The starting design is a 122-residue nanobody directed at a RelE/ParE family toxin from a type II toxin-antitoxin system of the TACK group archaea.

Target sequence: MTYRILVHKNAVSFLRQLDSRLRDNIVEHLKQLEDFPRTRLDVVKIAGEENTFRLRVGKYRVLFRIYEEEKVIVIVKADLRSRIYK

Starting design: EVQLQASGGGFVQPGGSLRLSCAASGATSNFVESGWFRQAPGKEREFVSAIQWVLDLFHYYADSVKGRFTISRDNSKNTVYLQMNSLRAEDTATYYCAWSKFPIDGAIFKYWGQGTQVTVSS

Modelled complex:
């Protein structure tokens, strides 16, 4: 089964500020999450948070959460490595 | 409060087309995704299609409707549409629109319309 990707407006706002080439690369990585966990993406689970993960794309980090019953992955936040923490 | 009004259903012959509309009114800020679901008598409600309001990069369709149905939106009218082409008898169902809004706690789709009947028969 594949997941539907839903991008939070805060992550959308960040992505819109990037030049198109970098944005397209990040979006391509997000689309690969549709096949989670059968991906080759750089993903780690966040300790202490339920179904929450971090994806690395170059110098950028993407926080996402899985809603298994709905088969949806919500992209909660995207930012530079040092700023994803919020 | 948010209220959803779905419309555009009707009776159509196989091979025909219908266009469903779902208009949202009330507090529409923070909507992120709109979707269509359908339920035939005696069956579970099933996903049909979904579209995101802020990024036009993620459109989703159930396998059974790919190539025949097209979802679209008009942000100025807070309305989502479902263009249904090449309709078949198995598309007969009550069609429901649903919106999601952040923050998501519990169900992804929190707001639901009353539904509009689509009947495909000779």
């Amino acid at each position: 089964m594949t997941y539907r990707i839903l991008v939070h407006k805060n992550a959308v706002s960040f992505l819109r500020q990037l030049d198109s080439r970098l944005r397209d690369n990040i979006v391509e990585h997000l689309k690969q999450l549709e096949d989670f966990p059968r991906t080759r993406l750089d993903v780690v689970k966040i300790a202490g948070e339920e179904n929450t993960f971090r994806l690395r794309v170059g110098k950028y980090r993407v926080l996402f959460r899985i809603y298994e019953e709905e088969k949806v992955i919500v992209i909660v936040k995207a930012d530079l490595r040092s700023r994803i923490y919020k | 409060e948010v209220q959803l009004q779905a419309s555009g259903g009707g009776f159509v012959q196989p091979g025909g087309s219908l266009r469903l509309s779902c208009a949202a009114s009330g507090a529409t800020s923070n909507f992120v995704e709109s979707g269509w679901f359908r339920q035939a008598p005696g069956k579970e409600r099933e996903f049909v299609s979904a579209i995101q309001w802020v990024l036009d990069l993620f459109h989703y369709y159930a396998d059974s409707v790919k190539g025949r149905f097209t979802i679209s939106r008009d942000n100025s009218k807070n309305t989502v549409y479902l263009q249904m082409n090449s309709l078949r008898a198995e598309d007969t169902a009550t069609y429901y629109c649903a919106w999601s809004k952040f923050p998501i706690d519990g169900a992804i789709f929190k707001y639901w319309g009353q539904g509009t009947q689509v009947t495909v028969s000779s």

Every structure and every effect on binding described here is computed, not measured. Residues are numbered sequentially along each chain, without an antibody scheme.

The binder sits along the target strand running from Arg4 to Val7. Its Gln52 and framework Tyr60 hydrogen-bond to that strand's backbone, while hydrophobic CDR2 residues cover the target's Ile5, Val7, Val12 and Val27. In CDR1, Glu33 forms a salt bridge with target Arg4, and Asn30 hydrogen-bonds to target Lys9. CDR3 lies against the target's His8, Tyr67, Glu70 and Val74. Each step mutates the best design so far, called the template.

## Step 1: I104K

Ile104 in CDR3 rests against target Tyr67. Taken alone, the I104K variant is predicted to bind about as tightly as the template, which stays unchanged. The lysine only grazes Tyr67, and binder Ile108 loses that contact too, suggesting that this packing contributes little in the starting design.

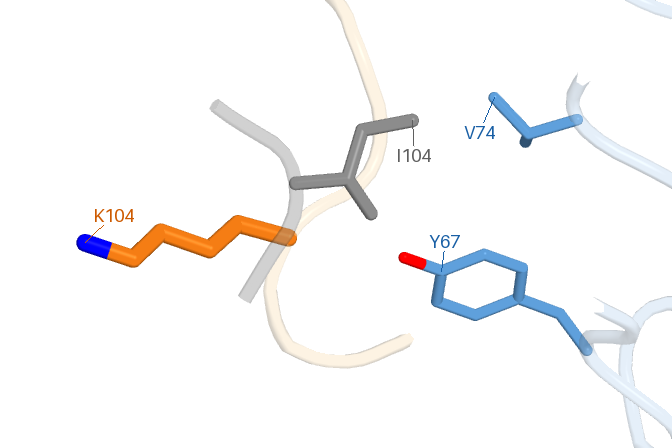
I104K beside target Tyr67 and Val74, with the old side chain gray, the new one orange and target residues blue. The close-ups each come from a single predicted structure, whose polar contacts are dashed; the discussion ignores those that don't recur across predictions.

## Step 2: V32R and I108D

Val32 in CDR1 touches target Leu6, and Ile108 in CDR3 touches target Tyr67 and Glu70. By prediction, V32R with I108D probably impairs binding, and the pair is dropped. The variant cannot be placed reliably on the target. A charge beside Leu6 or an acid near Glu70 could each be responsible.

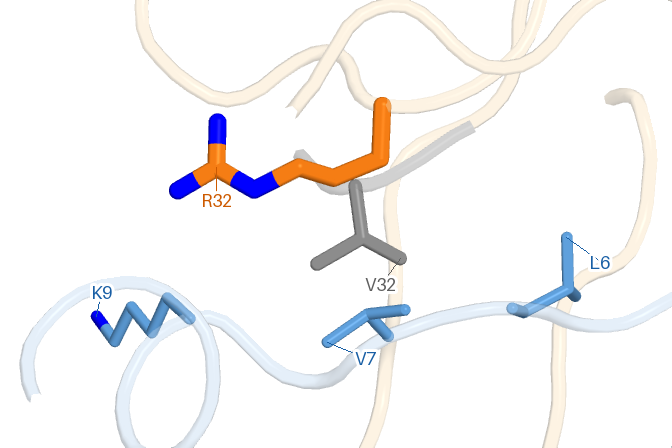
V32R with target Leu6, Val7 and Lys9.

## Step 3: L57F

Leu57 in CDR2 leans on Val27 in a target helix. Per the model, L57F probably leaves recognition of the target intact, and the template keeps leucine. Phenylalanine meets the same valine, so the larger ring seems to add nothing.

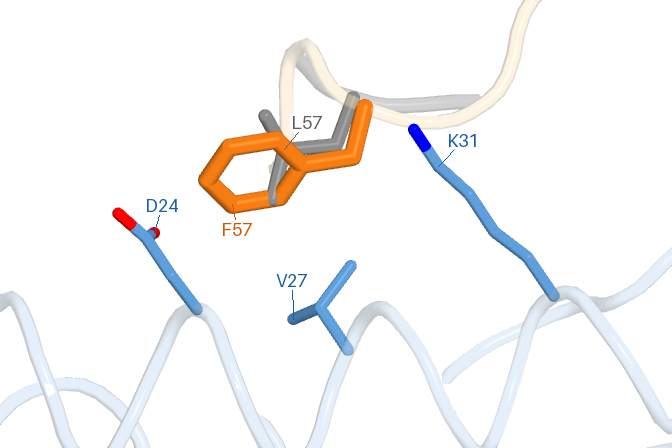
L57F with target Asp24, Val27 and Lys31.

## Step 4: F102D

Phe102 in CDR3 lies against target His8 and Val74. What F102D produces is far tighter predicted binding, and the variant becomes the template. The aspartate only brushes His8, but binder Pro103 now settles onto target Leu6, His8 and Val74, while binder Ile104 leaves Tyr67. Removing the bulky ring may let the loop reseat with proline against the target's strands.

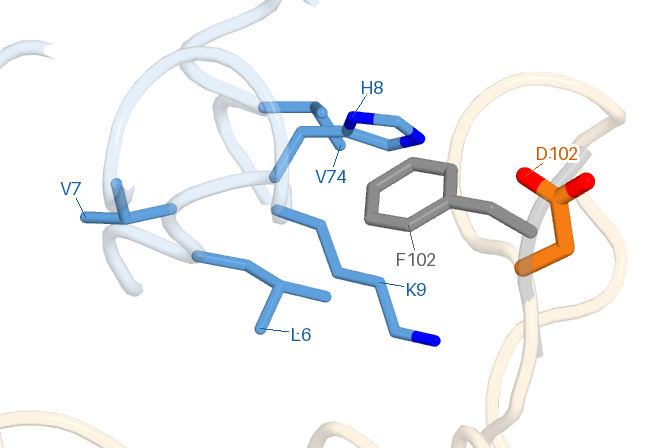
F102D with target Leu6, His8 and Val74.

## Step 5: P103L and I108V

Besides that packing, binder Pro103 makes a backbone hydrogen bond to target Tyr67. Binder Ile108 touches target Tyr67, Glu70 and Val72. In this model, P103L with I108V appears to leave the binder worse at binding, so neither is kept. Leucine loses Val74 and the hydrogen bond, valine retains only Glu70, and packing around target Arg4 thins. Either mutation could have disturbed the loop's fit.

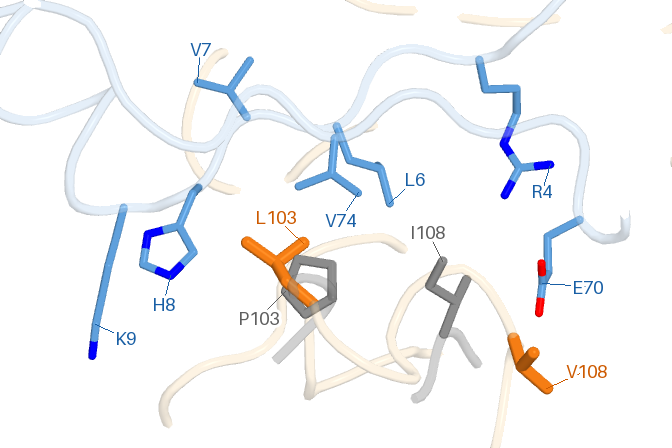
P103L and I108V with target Leu6, His8, Glu70 and Val74.

## Step 6: D102N and G106A

In CDR3, Asp102 lightly touches target His8, and Gly106 skims target Tyr67 and Glu70. The variant with D102N and G106A is expected to bind less tightly than the template and is set aside. Asparagine keeps the faint His8 contact, alanine finds no stable partner, and binder Glu33 and Phe109 stop packing against target Arg4. The loop's position may depend on the charge, on glycine's flexibility, or on both.

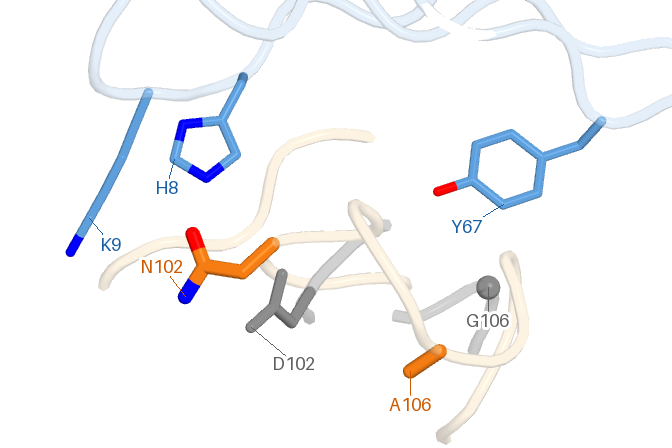
D102N and G106A with target His8, Lys9 and Tyr67.

## Step 7: I108E

Binder Ile108 sits among target Tyr67, Glu70 and Val72. I108E probably impairs binding as modelled, so isoleucine stays. The glutamate lies close to Glu70, binder Ala107 takes over the Val72 contact, and binder Phe109 leaves target Arg4. Repulsion between acids and lost hydrophobic packing are both plausible causes.

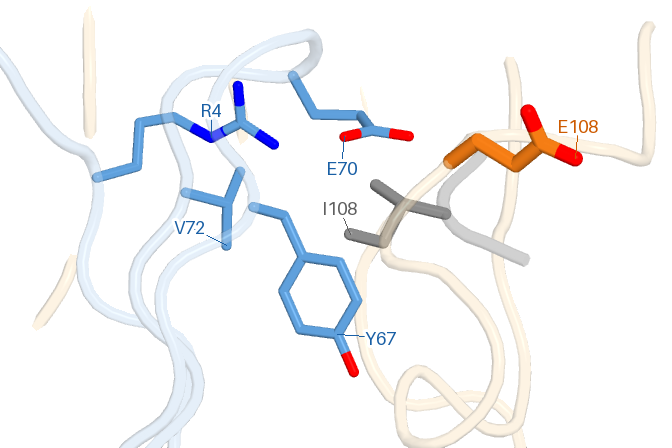
I108E with target Tyr67, Glu70 and Val72.

## Step 8: W53Y and L57M

In CDR2, Trp53 has no consistent target contact, and Leu57 touches target Val27. Per the model, W53Y with L57M probably impairs recognition, and the template stands. Tyrosine likewise finds no steady partner, while methionine keeps Val27 and adds a backbone hydrogen bond to target Lys31. These contacts do not explain the loss.

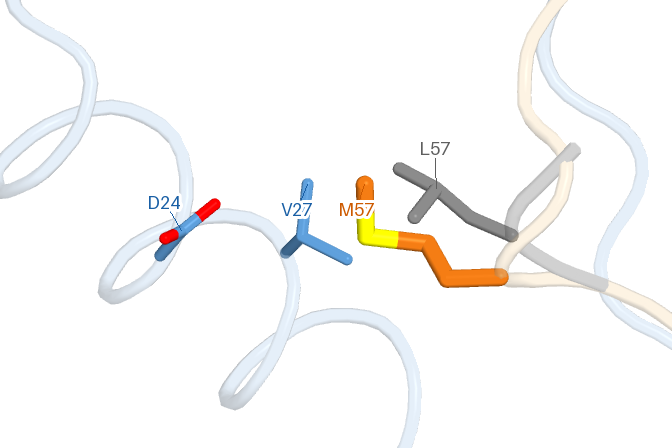
L57M with target Asp24 and Val27.

## Step 9: F58Y and P103I

Phe58 in CDR2 nestles among target Ile5, Val7, Val27 and Lys31, between strand and helix. Binder Pro103 covers target Leu6, His8 and Val74. F58Y and P103I together produce far weaker predicted binding and are discarded. No dependable bound arrangement emerges. A hydroxyl may be costly in that greasy site, or CDR3 may need proline's rigidity.

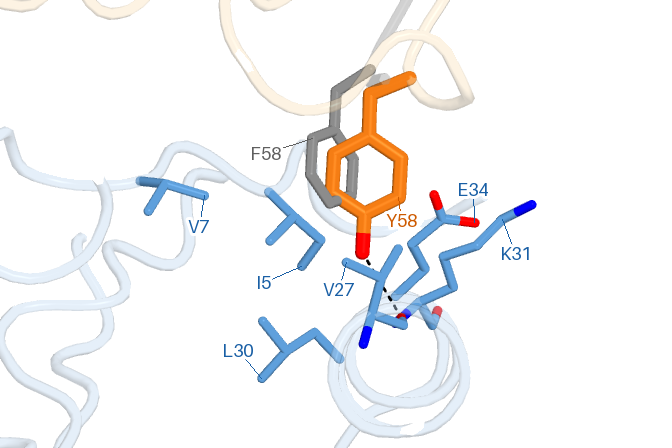
F58Y with target Ile5, Val7, Val27 and Lys31.

## Step 10: D105Q and F109M

In CDR3, Asp105 grazes target Tyr67, and Phe109 lies against target Arg4. In this model, D105Q with F109M appears to make a poorer binder, and neither is carried forward. Glutamine holds no lasting contact and methionine scarcely reaches Arg4, although binder Phe47 now meets it. Losing the ring at 109 may matter, since aromatics pair well with arginine, but so may losing the acid.

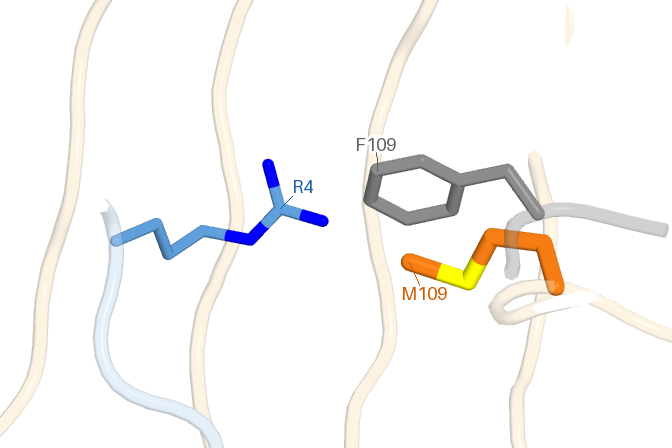
F109M with target Arg4.

## Step 11: L57R and I108R

Binder Leu57 touches target Val27, and binder Ile108 touches target Tyr67, Glu70 and Val72. The variant with L57R and I108R is computed to bind less tightly than the template, which is retained. Arg57 keeps Val27 and gains a salt bridge to target Glu28 and a backbone hydrogen bond to target Lys31. Arg108 pairs with Glu70. The bridges apparently do not repay the lost packing, including that of binder Phe109 on target Arg4.

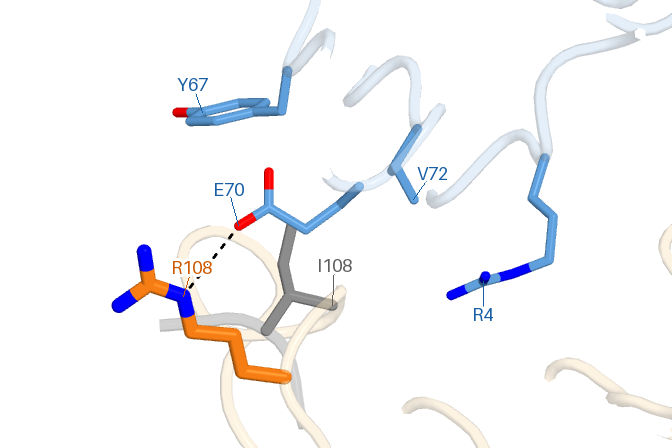
I108R with target Tyr67, Glu70 and Val72.

## Step 12: Q52D and V54M

In CDR2, Gln52 hydrogen-bonds to the backbone of target Ile5 and Val7 and touches Leu6, while Val54 touches target Val12. What Q52D and V54M produce is tighter predicted binding, and both enter the template. Aspartate has no settled contact, and binder Glu33 loses its packing on target Arg4. Methionine, however, spans target Lys9 and Val12 and makes a backbone hydrogen bond to Arg16. Its longer reach may help, though neither mutation is tested alone.

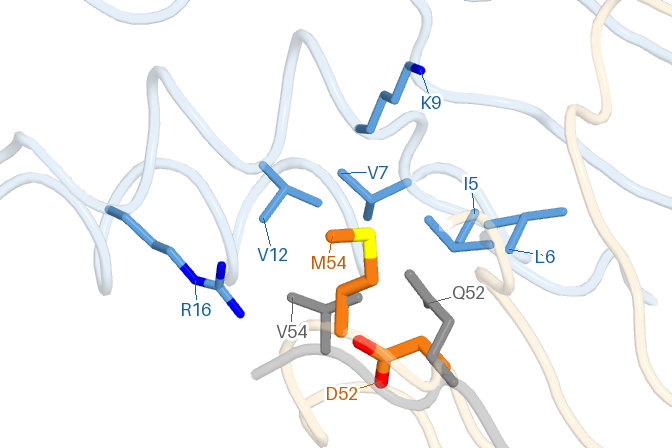
Q52D and V54M with target Ile5, Val7, Lys9, Val12 and Arg16.

## Step 13: V32L

Binder Val32 now only skirts target Leu6 and Val7. In this model, V32L appears to leave the binder worse at binding, so the template is unchanged. Leucine meets target His8 and binder Leu55 gains target Arg16, but binder Phe109 loses target Arg4. In this background, the extra bulk may shift the binder unfavorably.

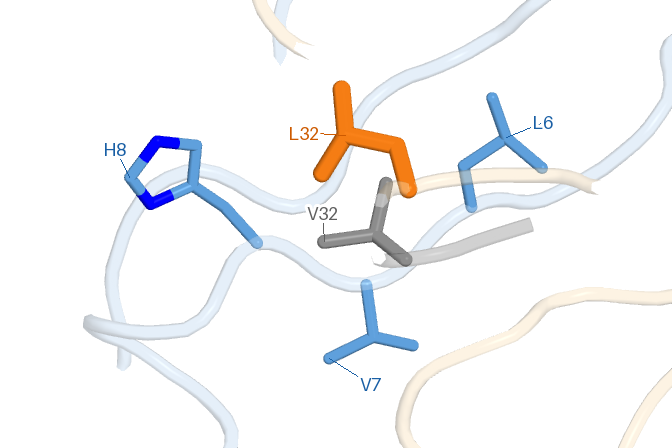
V32L with target Leu6, Val7 and His8.

## Step 14: D102G and P103G

Binder Asp102 now hydrogen-bonds to target His8. Binder Pro103 covers target Leu6 and Val74, with its backbone bonded to Tyr67. D102G with P103G is predicted to impair binding, and the pair is dropped. The glycines make only glancing contact with Leu6 and Tyr67. Lost contacts and a floppier loop are likely reasons.

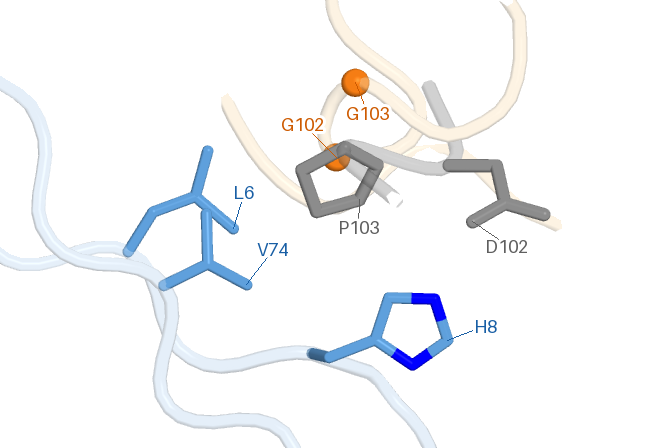
D102G and P103G with target Leu6, His8 and Val74.

## Step 15: V32L and L55T

Binder Val32 lightly touches target Leu6 and Val7, and Leu55 in CDR2 rests on target Val7 and Val12. Per the model, V32L with L55T probably enhances recognition, and both join the template. Leu32 now lies against target Leu6 and Val74, and Thr55 keeps only Val7. Binder Asp52 gains Leu6 and a hydrogen bond to Val7's backbone, while binder Met54 gains Val7 but loses its bond to target Arg16. CDR3 sheds some packing on target His8 and Val72. Since V32L alone fares worse, the smaller residue at 55 may allow a seating that accommodates the leucine.

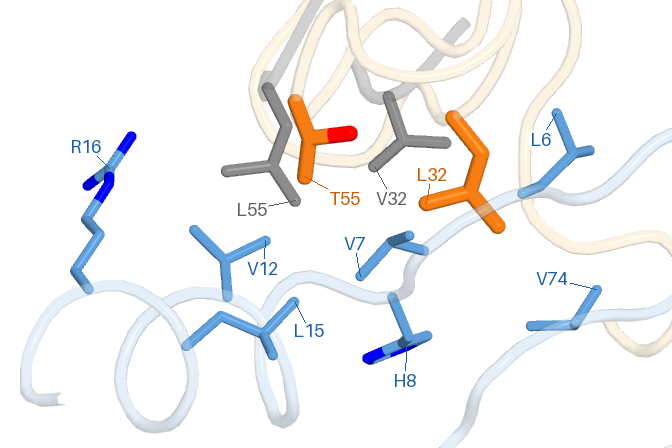
V32L and L55T with target Leu6, Val7, Val12 and Val74.

## Step 16: D52E and F58S

Binder Asp52 engages target Leu6 and Val7, and binder Phe58 fills the site lined by target Ile5, Val7, Val27, Leu30 and Lys31. D52E with F58S produces far weaker modelled binding, and neither is kept. The variant has no trustworthy placement. Serine would leave the hydrophobic site largely empty, though the longer acid could also contribute.

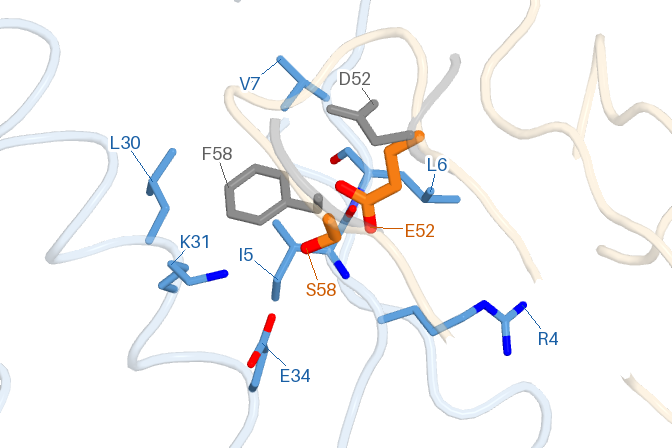
D52E and F58S, laid onto the earlier design's pose, with target Ile5, Leu6, Val7, Leu30 and Lys31.

## The resulting design

The best design comes from step 15 and carries V32L, Q52D, V54M, L55T and F102D. It is predicted to bind far better than the start, with a confidently modelled interface.

Final sequence: EVQLQASGGGFVQPGGSLRLSCAASGATSNFLESGWFRQAPGKEREFVSAIDWMTDLFHYYADSVKGRFTISRDNSKNTVYLQMNSLRAEDTATYYCAWSKDPIDGAIFKYWGQGTQVTVSS

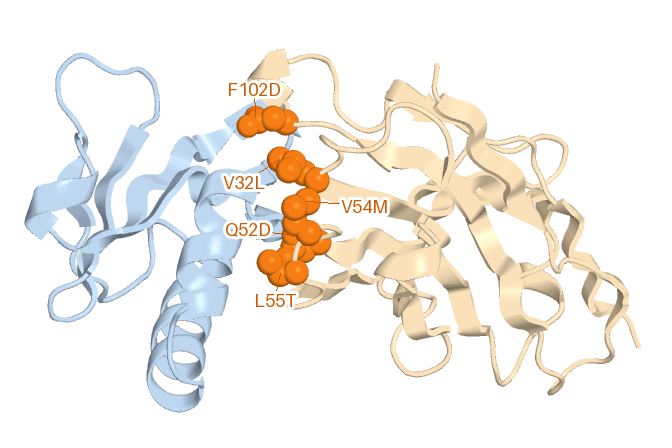
The final complex, with the target pale blue, the binder pale orange and side chains that differ from the start as orange spheres.

The predictions favor hydrophobic cover and backbone hydrogen bonds along the target's Arg4 to Val7 strand. On the binder, that means Phe58 between strand and helix, Tyr60 and Asp52 bonding to the backbone, and Met54 reaching target Val12. Binder Leu32 is favored when paired with the smaller Thr55, and position 57 accepts leucine or phenylalanine. Binder Glu33 and Asn30 supply polar partners for target Arg4 and Lys9, though they, like Tyr60, are never varied.

In CDR3, the predictions favor aspartate over phenylalanine at 102, and keeping Pro103, Ile108 and Phe109. Position 104 tolerates lysine in the starting design. They argue against charge at binder position 108, even when it forms a salt bridge, and against replacing Phe58 or Pro103, although apart from I108E these cautions rest on paired mutations.